# Fitting a minibinder to an ImmA/IrrE family metallo-endopeptidase

A protein surface that mixes oily side chains with charged and polar groups makes competing demands. A binder has to cover the oily parts without cutting polar atoms off from water, unless it offers them new partners. That is the problem at this site on an ImmA/IrrE family metallo-endopeptidase from Verrucomicrobiota.

The target sequence, which may be one domain of the protein: MVTLDKSYVSPVPTNWTQQSVQDFAETTAAKLGYQPGGDIEHVVRLLGGMVTDEHWDSPSATGYIEVRDSRDFTINLSPLASGTRRRFTTAHELGHYILHTHMGKLHPVRITREGSNRLEWEANWFAAGFLMPTAEFKRLVKEGRNDAELAFHFDVSMSAVEIRRTVLG

The starting minibinder, 87 residues long: KKKKKKKDDEDDEEEDSDEAQELLAELRALYKEIKAKGNPTDEDVEEFASLMQRYYEAGGDPNNEEYKELFLFGFELYLDAILREAQ

Structure prediction before any mutation:
């Protein structure tokens, strides 16, 4: 019996600095109308994609993205992901779609979170900037908000807030 | 894992190949053309995206300041097209 393997194109990282990726992500969120704590799955649908946990077959406990064409992609999440983990993972996979597939111009592509370290760093940087814009973060810190209050405001984990605070330092 | 660099490339500046430099010039020219006419077509968006990919494939410096500005412009063209279709 002969099976035909589907060939995926290998994406490459932007190799931008962390600051450049995060600035771009903040601009992207604003252009797409995303507000802190907002409906990130609406952003996915606006770009032509969908988020699902119905076809989870990855050995990883995290998410992955499959891009079939421009405006035709699926973000697959673990069924166990909920709340803030779901939000951050979705933003991370959006980072792959936007940065690494150039909005699906590079296809077909499948990116799991166990791929290249640089690709995953860039997607994490994108997610942080997308979800936690610099000006809003710094304003709330200056107003005396603690990490729990920031985590609630952005609807992200306290770990994500702690990392963001260190980066913006 | 140890960092590896060629001795003659230890400076923070990277030199683009002749091909990458030509592609950057084409990107700049297309940028100026689109700004001048003010109403980009779907073909403009596609050509911009193609040039950006070819610059990357030619080994162009991804942190070149002009390239990063052009990348953002190309992304905004694409977003604007998507948002018009969503209406």
């Amino acid at each position: 019996m002969v099976t035909l393997d589907k060939s995926y194109v290998s994406p490459v990282p932007t190799n931008w600095t962390q600051q450049s990726v995060q600035d771009f992500a903040e601009t992207t969120a604003a252009k797409l109308g995303y507000q802190p704590g907002g409906d990130i799955e609406h952003v996915v649908r606006l770009l032509g994609g969908m988020v699902t946990d119905e076809h989870w077959d990855s050995p990883s406990a995290t998410g992955y993205i499959e891009v079939r064409d421009s405006r035709d992609f699926t973000i697959n999440l673990s069924p166990l992901a909920s709340g803030t983990r779901r939000r951050f993972t979705t933003a991370h996979e959006l980072g792959h779609y936007i940065l690494h597939t150039h909005m699906g111009k590079l296809h077909p592509v499948r990116i799991t979170r166990e791929g290249s370290n640089r690709l995953e760093w860039e997607a994490n940087w994108f997610a942080a900037g997308f979800l936690m814009p610099t000006a809003e973060f710094k304003r709330l810190v200056k107003e005396g908000r603690n990490d729990a209050e920031l985590a609630f405001h952005f609807d992200v984990s306290m770990s994500a807030v702690e990392i963001r605070r260190t980066v913006l330092g | 894992k140890k960092k590896k660099k060629k001795k003659d490339d230890e400076d923070d500046e990277e030199e683009d190949s002749d091909e990458a430099q030509e592609l950057l010039a084409e990107l700049r020219a297309l940028y100026k053309e689109i700004k001048a006419k003010g109403n980009p077509t779907d073909e403009d968006v596609e050509e911009f995206a193609s040039l950006m990919q070819r610059y990357y494939e030619a080994g162009g410096d991804p942190n070149n300041e002009e390239y990063k500005e052009l990348f953002l412009f190309g992304f905004e063209l694409y977003l604007d097209a998507i948002l018009r279709e969503a209406q």

All structures and binding effects here are computed, and none has been checked by experiment. Each design makes one or two swaps in the working design, the best binder so far, and replaces it only by ranking higher. Swapped residues always belong to the binder.

## 1. Leu83 to Arg

Leu83 sits on the binder's third helix. It has no reliable contacts to describe, because the starting design does not settle convincingly on the target.

With Arg here, the design ranks far higher and becomes the working design. Arg83 forms a hydrogen bond to the backbone of target Lys31. Its long side chain can reach a backbone carbonyl and donate a bond that leucine's cannot, which may help fix the helix in place.

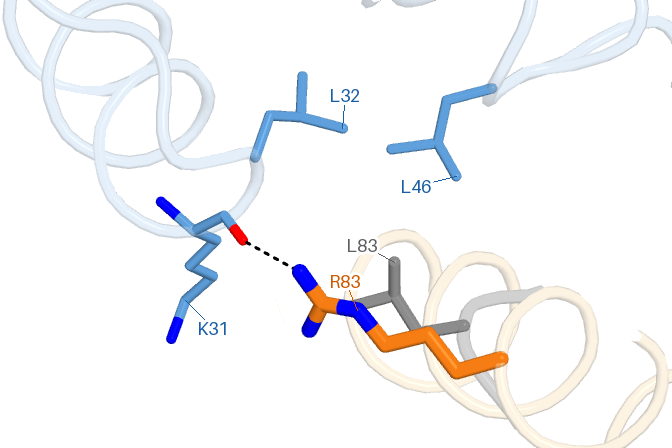
Leu83 to Arg near target Lys31, Leu32 and Leu46, with the old side chain in gray, the new one in orange and target residues in blue. Each close-up shows one of several predicted models, with close polar atoms joined by dashes; only those that persist from model to model count as bonds in the text.

## 2. Lys68 to Leu and Tyr78 to Phe

Both positions are on the third helix. Lys68 lies against target Trp16 and hydrogen-bonds to Ser20. Tyr78 touches target Leu47, Arg71, Tyr97 and Met103, with hydrogen bonds to Tyr97 and the Leu47 backbone.

The pair is predicted to diminish binding sharply and is dropped. Both new side chains keep the packing but lose the hydrogen bonds, while binder Pro62 shifts from target Thr14 to Asn15. The missing bonds could matter, but neither swap can be singled out.

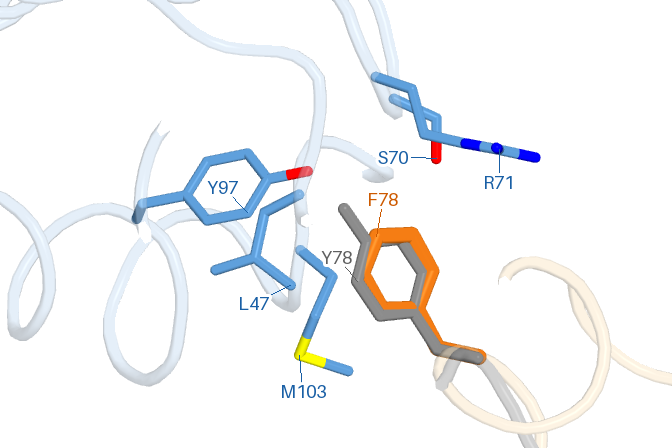
Tyr78 to Phe among target Leu47, Arg71, Tyr97 and Met103.

## 3. Gln53 to Ile and Leu79 to Val

Gln53, on the second helix, only grazes target Lys105 and Leu106. Leu79, on the third, rests on target Lys31 and Leu32.

Together the swaps are predicted to improve binding, and both join Arg83 in the working design. Ile53 nestles against target His102, Lys105 and Leu106, while the shorter Val79 keeps only Leu32. A hydrophobic side chain plausibly suits that leucine and the lysine's carbon stem better than glutamine does, though either swap could account for the gain.

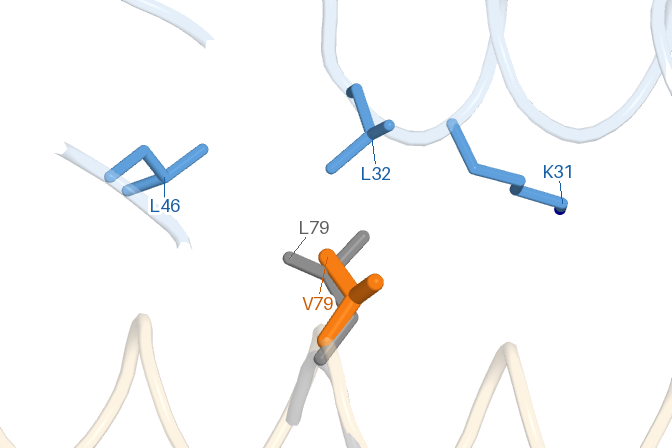
Leu79 to Val beside target Lys31, Leu32 and Leu46.

## 4. Glu22 to Ala and Leu72 to Thr

Glu22, on the first helix, has no lasting contact with the target. Leu72, on the third, covers target Phe24 and Thr27.

The ranking hardly moves, so neither swap is kept. Ala22 makes no steady contact either. Thr72 holds on to Phe24 but loses Thr27, and binder Phe75 now also reaches Phe24, perhaps compensating for the smaller side chain.

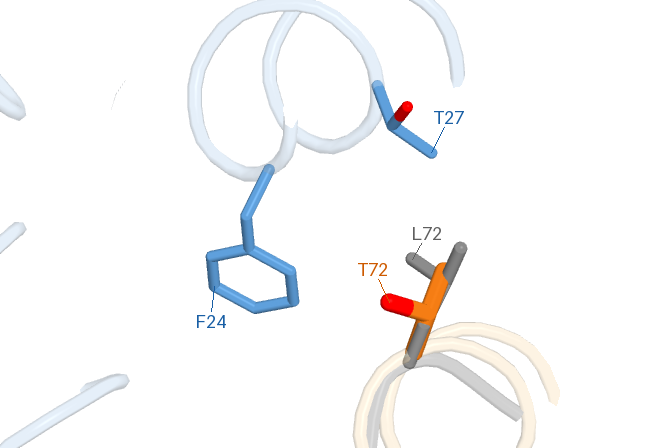
Leu72 to Thr next to target Phe24 and Thr27.

## 5. Lys7 to Val and Tyr78 to Phe

Lys7 lies in a loop with no steady target partner. In the current working design, Tyr78 touches target Leu47, Arg71, Tyr97 and Met103 and hydrogen-bonds to Tyr97.

These swaps are predicted to be tolerated, without earning a place. Val7 finds no partner, and Phe78 preserves the ring's packing, so the hydroxyl looks dispensable here. That casts suspicion on Lys68 to Leu in design 2, although the working design has changed since then.

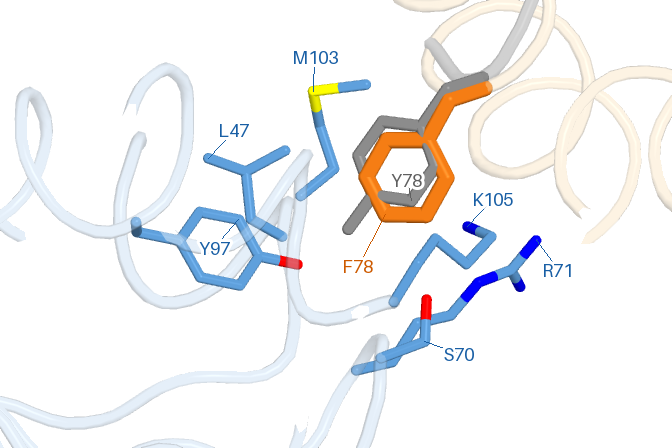
Tyr78 to Phe with target Leu47, Arg71, Tyr97, Met103 and Lys105.

## 6. Ala49 to Ile and Glu76 to Asn

Ala49, on the second helix, touches target Lys105. Glu76, on the third, lies against target Lys31.

The design ranks about level, and the working design stands. Ile49 extends to target Met103, and Asn76 stays on Lys31. Binder Met52 also picks up target His102, and Phe75 picks up Phe24. Extra contact evidently need not bring a predicted gain, unless the two swaps offset each other.

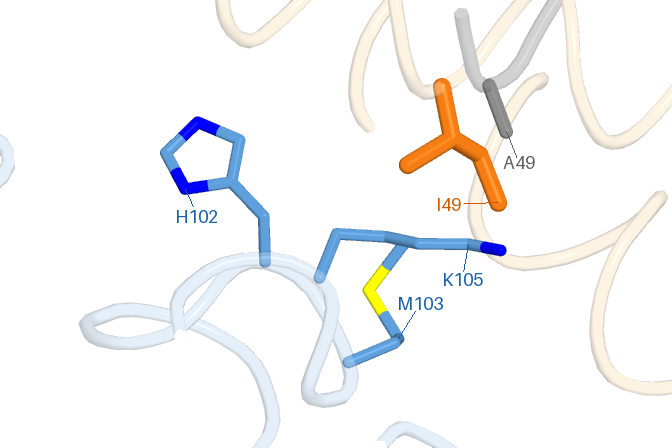
Ala49 to Ile near target His102, Met103 and Lys105.

## 7. Tyr56 to Gln

The ring of Tyr56, on the second helix, rests on target Val12 and Leu106.

Predicted binding is essentially unchanged, and Tyr stays. Gln56 gives up that packing for a hydrogen bond to target His102, while binder Pro62 and Asn63 lose their packing on target Thr14 and Trp16. The new polar bond may roughly repay the lost contact.

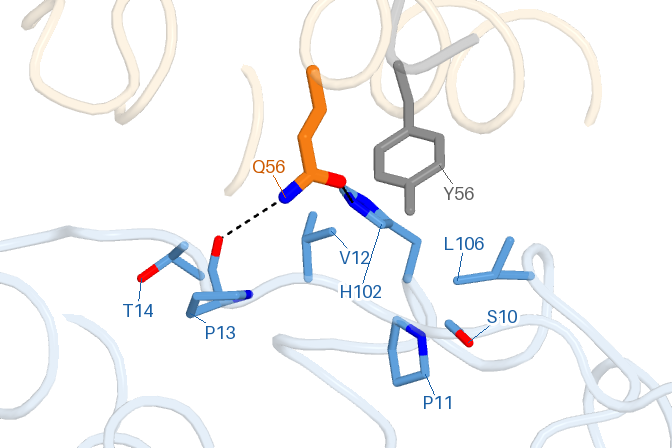
Tyr56 to Gln with target Val12, His102, Leu106 and nearby loop residues.

## 8. Leu72 to Ala and Phe75 to Tyr

Leu72 covers target Phe24 and Thr27. One helical turn along, Phe75 sits among target Thr28, Lys31, Leu32, Ile98 and Met103.

This design ranks far lower and is set aside. Ala72 retains only Phe24, and Tyr75 gains Phe24 but loses Leu32. Thinner packing at one position and a hydroxyl in largely oily surroundings at the other could each contribute.

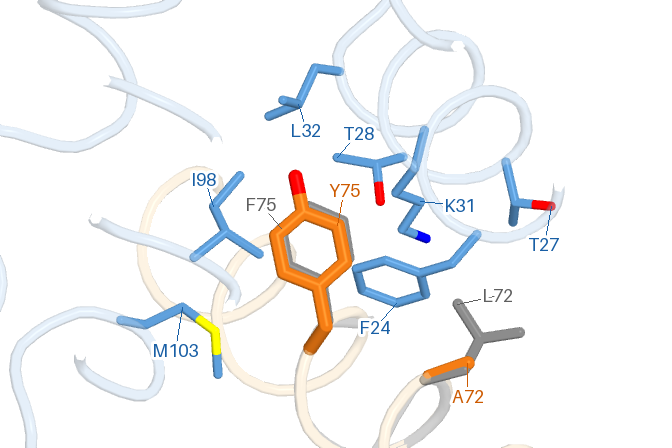
Phe75 to Tyr and Leu72 to Ala with target Phe24, Thr27, Thr28, Lys31, Leu32, Ile98 and Met103.

## 9. Phe75 to Ile

Here Phe75 changes alone, in its pocket of target Thr28, Lys31, Leu32, Ile98 and Met103.

The swap is predicted to be severely damaging, so Phe remains. Ile75 reaches only target Phe24 and Met103, and binder Phe71 loses touch with target Leu99. Hydrophobicity alone seems insufficient: a short, branched side chain cannot span the space that the flat ring fills.

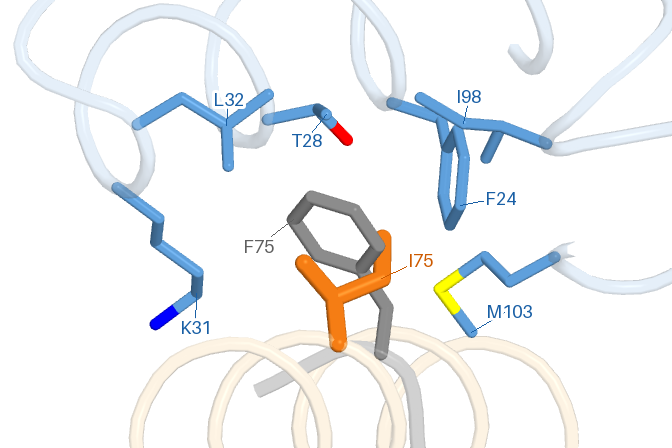
Phe75 to Ile among target Phe24, Thr28, Lys31, Leu32, Ile98 and Met103.

## 10. Ile82 to Met

Ile82, late in the third helix, fits against target Leu46, Leu47 and Arg71.

Methionine is predicted to impair binding and is not adopted. It keeps Leu47 and Arg71 but misses Leu46. Elsewhere, binder Tyr56 gains target Pro13 and Asn63 loses Trp16. Isoleucine's compact branch probably covers the neighboring leucines better than a slender, flexible chain.

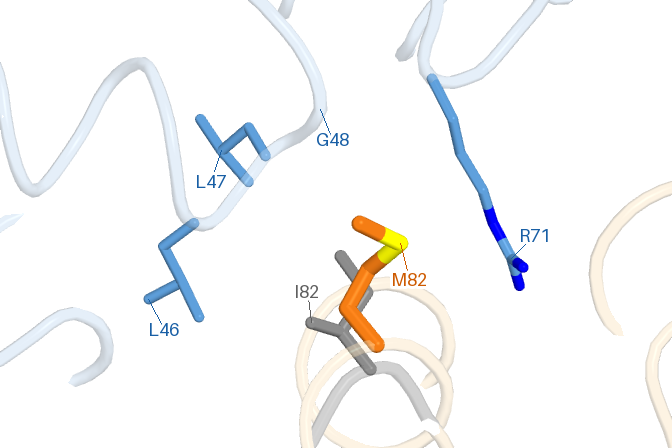
Ile82 to Met beside target Leu46, Leu47 and Arg71.

## 11. Tyr78 to Ala

This swap removes the whole ring that touches target Leu47, Arg71, Tyr97 and Met103, along with its hydrogen bond to Tyr97.

Surprisingly, the ranking holds about steady, and the working design keeps Tyr. Ala78 touches only Met103. Binder Tyr56 gains target Pro13, and Phe71 takes over Thr14 from Pro62, but these shifts do not clearly explain the tolerance. A residue with many neighbors is not necessarily an anchor.

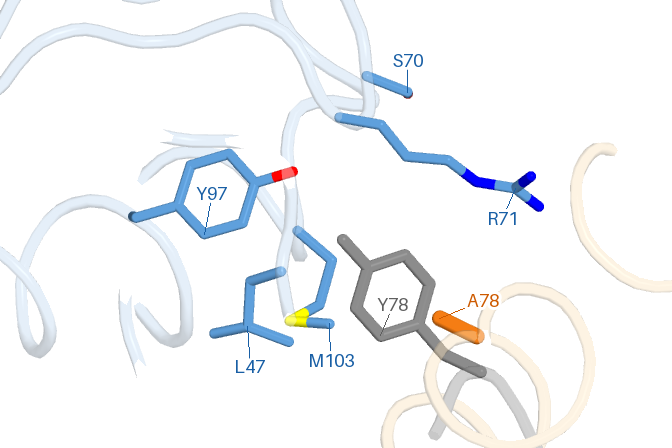
Tyr78 to Ala facing target Leu47, Arg71, Tyr97 and Met103.

## 12. Phe75 to Tyr

With Leu72 left intact, this swap adds just a hydroxyl to the ring lying among target Thr28, Lys31, Leu32, Ile98 and Met103.

The design ranks lower and is discarded. Tyr75 keeps those neighbors, adds Phe24 and hydrogen-bonds to the Thr28 backbone, but binder Phe71 again loses target Leu99. The new bond may not cover the cost of burying a hydroxyl and disturbing the neighboring ring. The steeper fall in design 8 suggests that Ala72 added a penalty there.

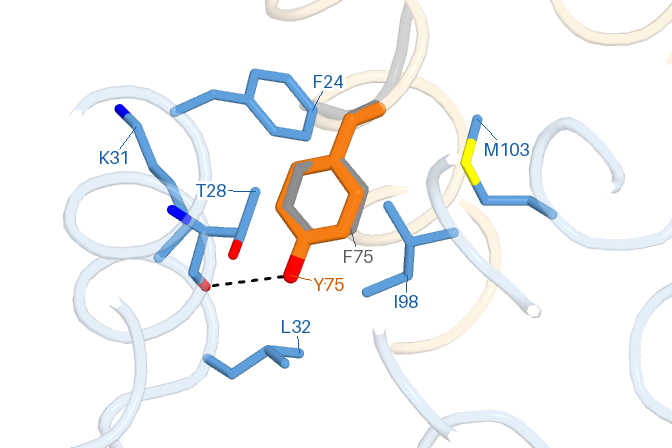
Phe75 to Tyr among target Phe24, Thr28, Lys31, Leu32, Ile98 and Met103.

## 13. Tyr78 to Trp and Ile82 to Met

These residues share target Leu47 and Arg71. Tyr78 also meets target Tyr97 and Met103, and Ile82 meets Leu46.

The combination is predicted to impair binding greatly and is not kept. Trp78 leaves Leu47 and Tyr97, resting on Ser70, Arg71 and Met103. Met82 again misses Leu46, which binder Arg83 now touches. Since Met82 alone costs less, the bulky indole probably adds harm, perhaps by fitting poorly where a smaller side chain can sit.

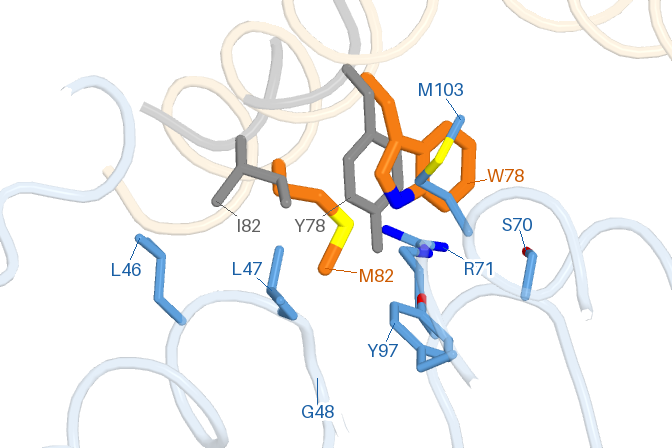
Tyr78 to Trp and Ile82 to Met with target Leu46, Leu47, Ser70, Arg71, Tyr97 and Met103.

## 14. Lys68 to Ile and Glu85 to Asp

Lys68 lies on target Trp16 and hydrogen-bonds to Ser20. Glu85, near the end of the third helix, forms a salt bridge with target Arg71.

The predicted effect is neutral, and neither swap carries forward. Asp85 preserves the salt bridge, and Ile68 keeps Trp16 without the Ser20 bond. In the binder's loop, Pro62 and Asn63 lose packing, but Asn63 gains a hydrogen bond to the backbone of target Thr17. The Ser20 bond thus seems optional, leaving the large drop in design 2 without a clear explanation.

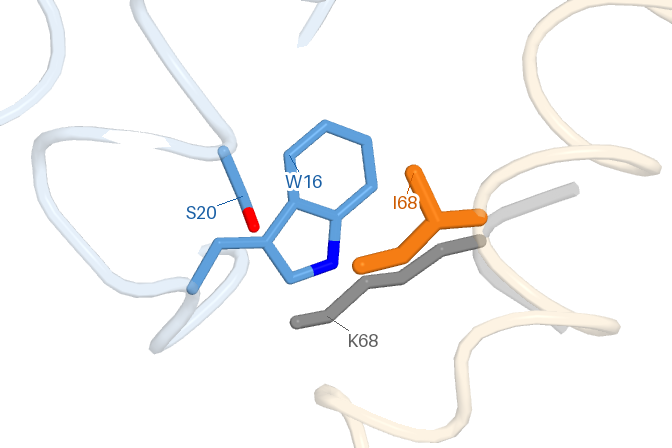
Lys68 to Ile beside target Trp16 and Ser20.

## 15. Tyr78 to Ile and Glu85 to Phe

Both residues meet target Arg71, Glu85 through its salt bridge and Tyr78 through a ring that also touches target Leu47, Tyr97 and Met103.

The result ranks much lower, leaving the working design as it is. Ile78 contacts only Met103, and Phe85 merely brushes Arg71. Because Ala78 sheds the same contacts without penalty, the lost salt bridge is the likelier cause, though isoleucine's branching could also matter.

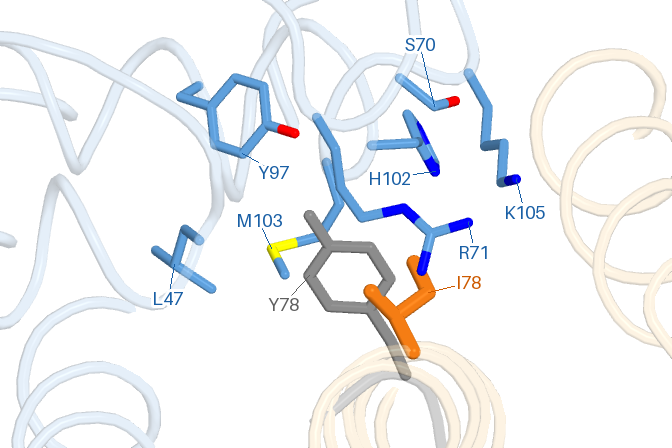
Tyr78 to Ile with target Leu47, Arg71, Tyr97 and Met103.

## 16. Ile53 to Val and Glu85 to Pro

Ile53 sits against target His102, Lys105 and Leu106, while Glu85 pairs with target Arg71.

These swaps are predicted to diminish binding, and both are dropped. Val53 keeps the same neighbors, whereas Pro85 has no steady target contact. Suspicion again falls on the missing salt bridge, but proline also disrupts helices, and the smaller valine may contribute.

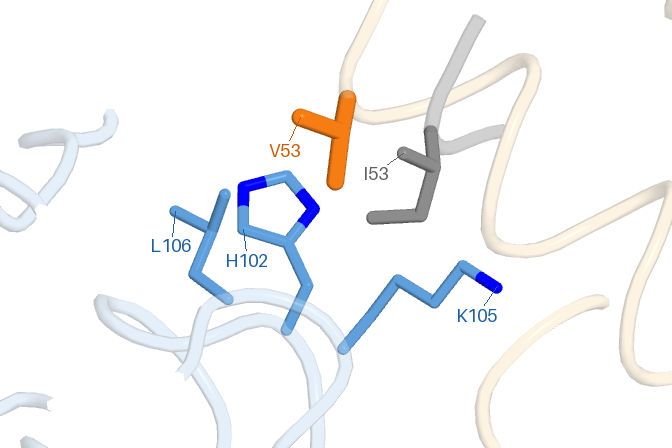
Ile53 to Val near target His102, Lys105 and Leu106.

## 17. Phe71 to Lys

Binder Phe71, on the third helix, is surrounded by target Trp16, Phe24, Leu99 and His102.

Lysine is predicted to be highly damaging, and Phe is retained. Lys71 still touches Trp16 and Phe24 and forms a hydrogen bond to His102, but loses its packing on Leu99 and His102. A thin, charged chain is probably a poor substitute for a ring in this aromatic, oily pocket.

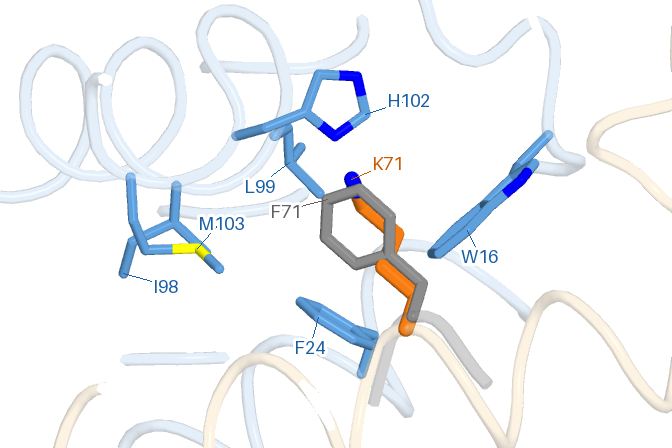
Phe71 to Lys among target Trp16, Phe24, Leu99 and His102.

## What this target wants

The best overall is design 3, carrying Leu83 to Arg, Gln53 to Ile and Leu79 to Val. It ranks far above the start and has a confidently modeled interface.

Its sequence: KKKKKKKDDEDDEEEDSDEAQELLAELRALYKEIKAKGNPTDEDVEEFASLMIRYYEAGGDPNNEEYKELFLFGFELYVDAIRREAQ

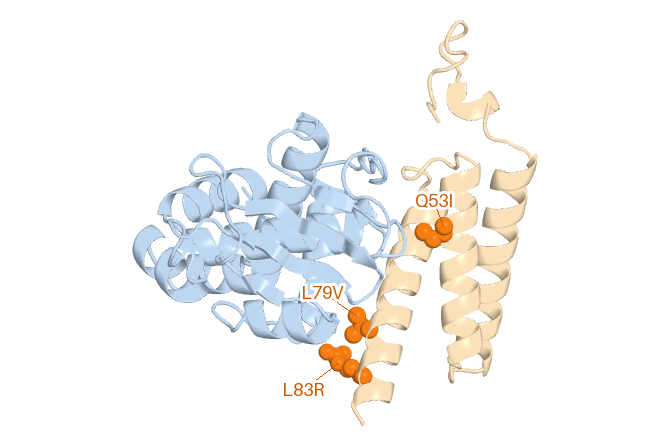
The final complex, with the target in pale blue, the binder in pale orange and side chains that differ from the start as orange spheres.

The predictions favor an interface carried by the binder's third helix. Phenylalanine suits position 71, against target Trp16, Phe24, Leu99 and His102, and position 75, against Thr28, Lys31, Leu32, Ile98 and Met103. Isoleucine at 82 covers target Leu46 and Leu47. Near the helix end, the models favor arginine at 83, bonded to the backbone of target Lys31, and apparently an acid at 85, Glu or Asp, facing target Arg71. Ile53, against the target's His102, Lys105 and Leu106, and Val79, against its Leu32, are predicted to be advantageous as a pair.

Binder positions 49, 56 and 76 appear more forgiving, and 78 accepts Phe or Ala. The predictions argue against Lys at 71, Ile or Tyr at 75 and Met at 82. On the less certain evidence of paired swaps, they also discourage Leu at 68, Ala at 72, Trp at 78 and removing the charge at 85. Above all, they favor keeping both phenylalanine rings snug in their pockets, even when a replacement offers a new hydrogen bond.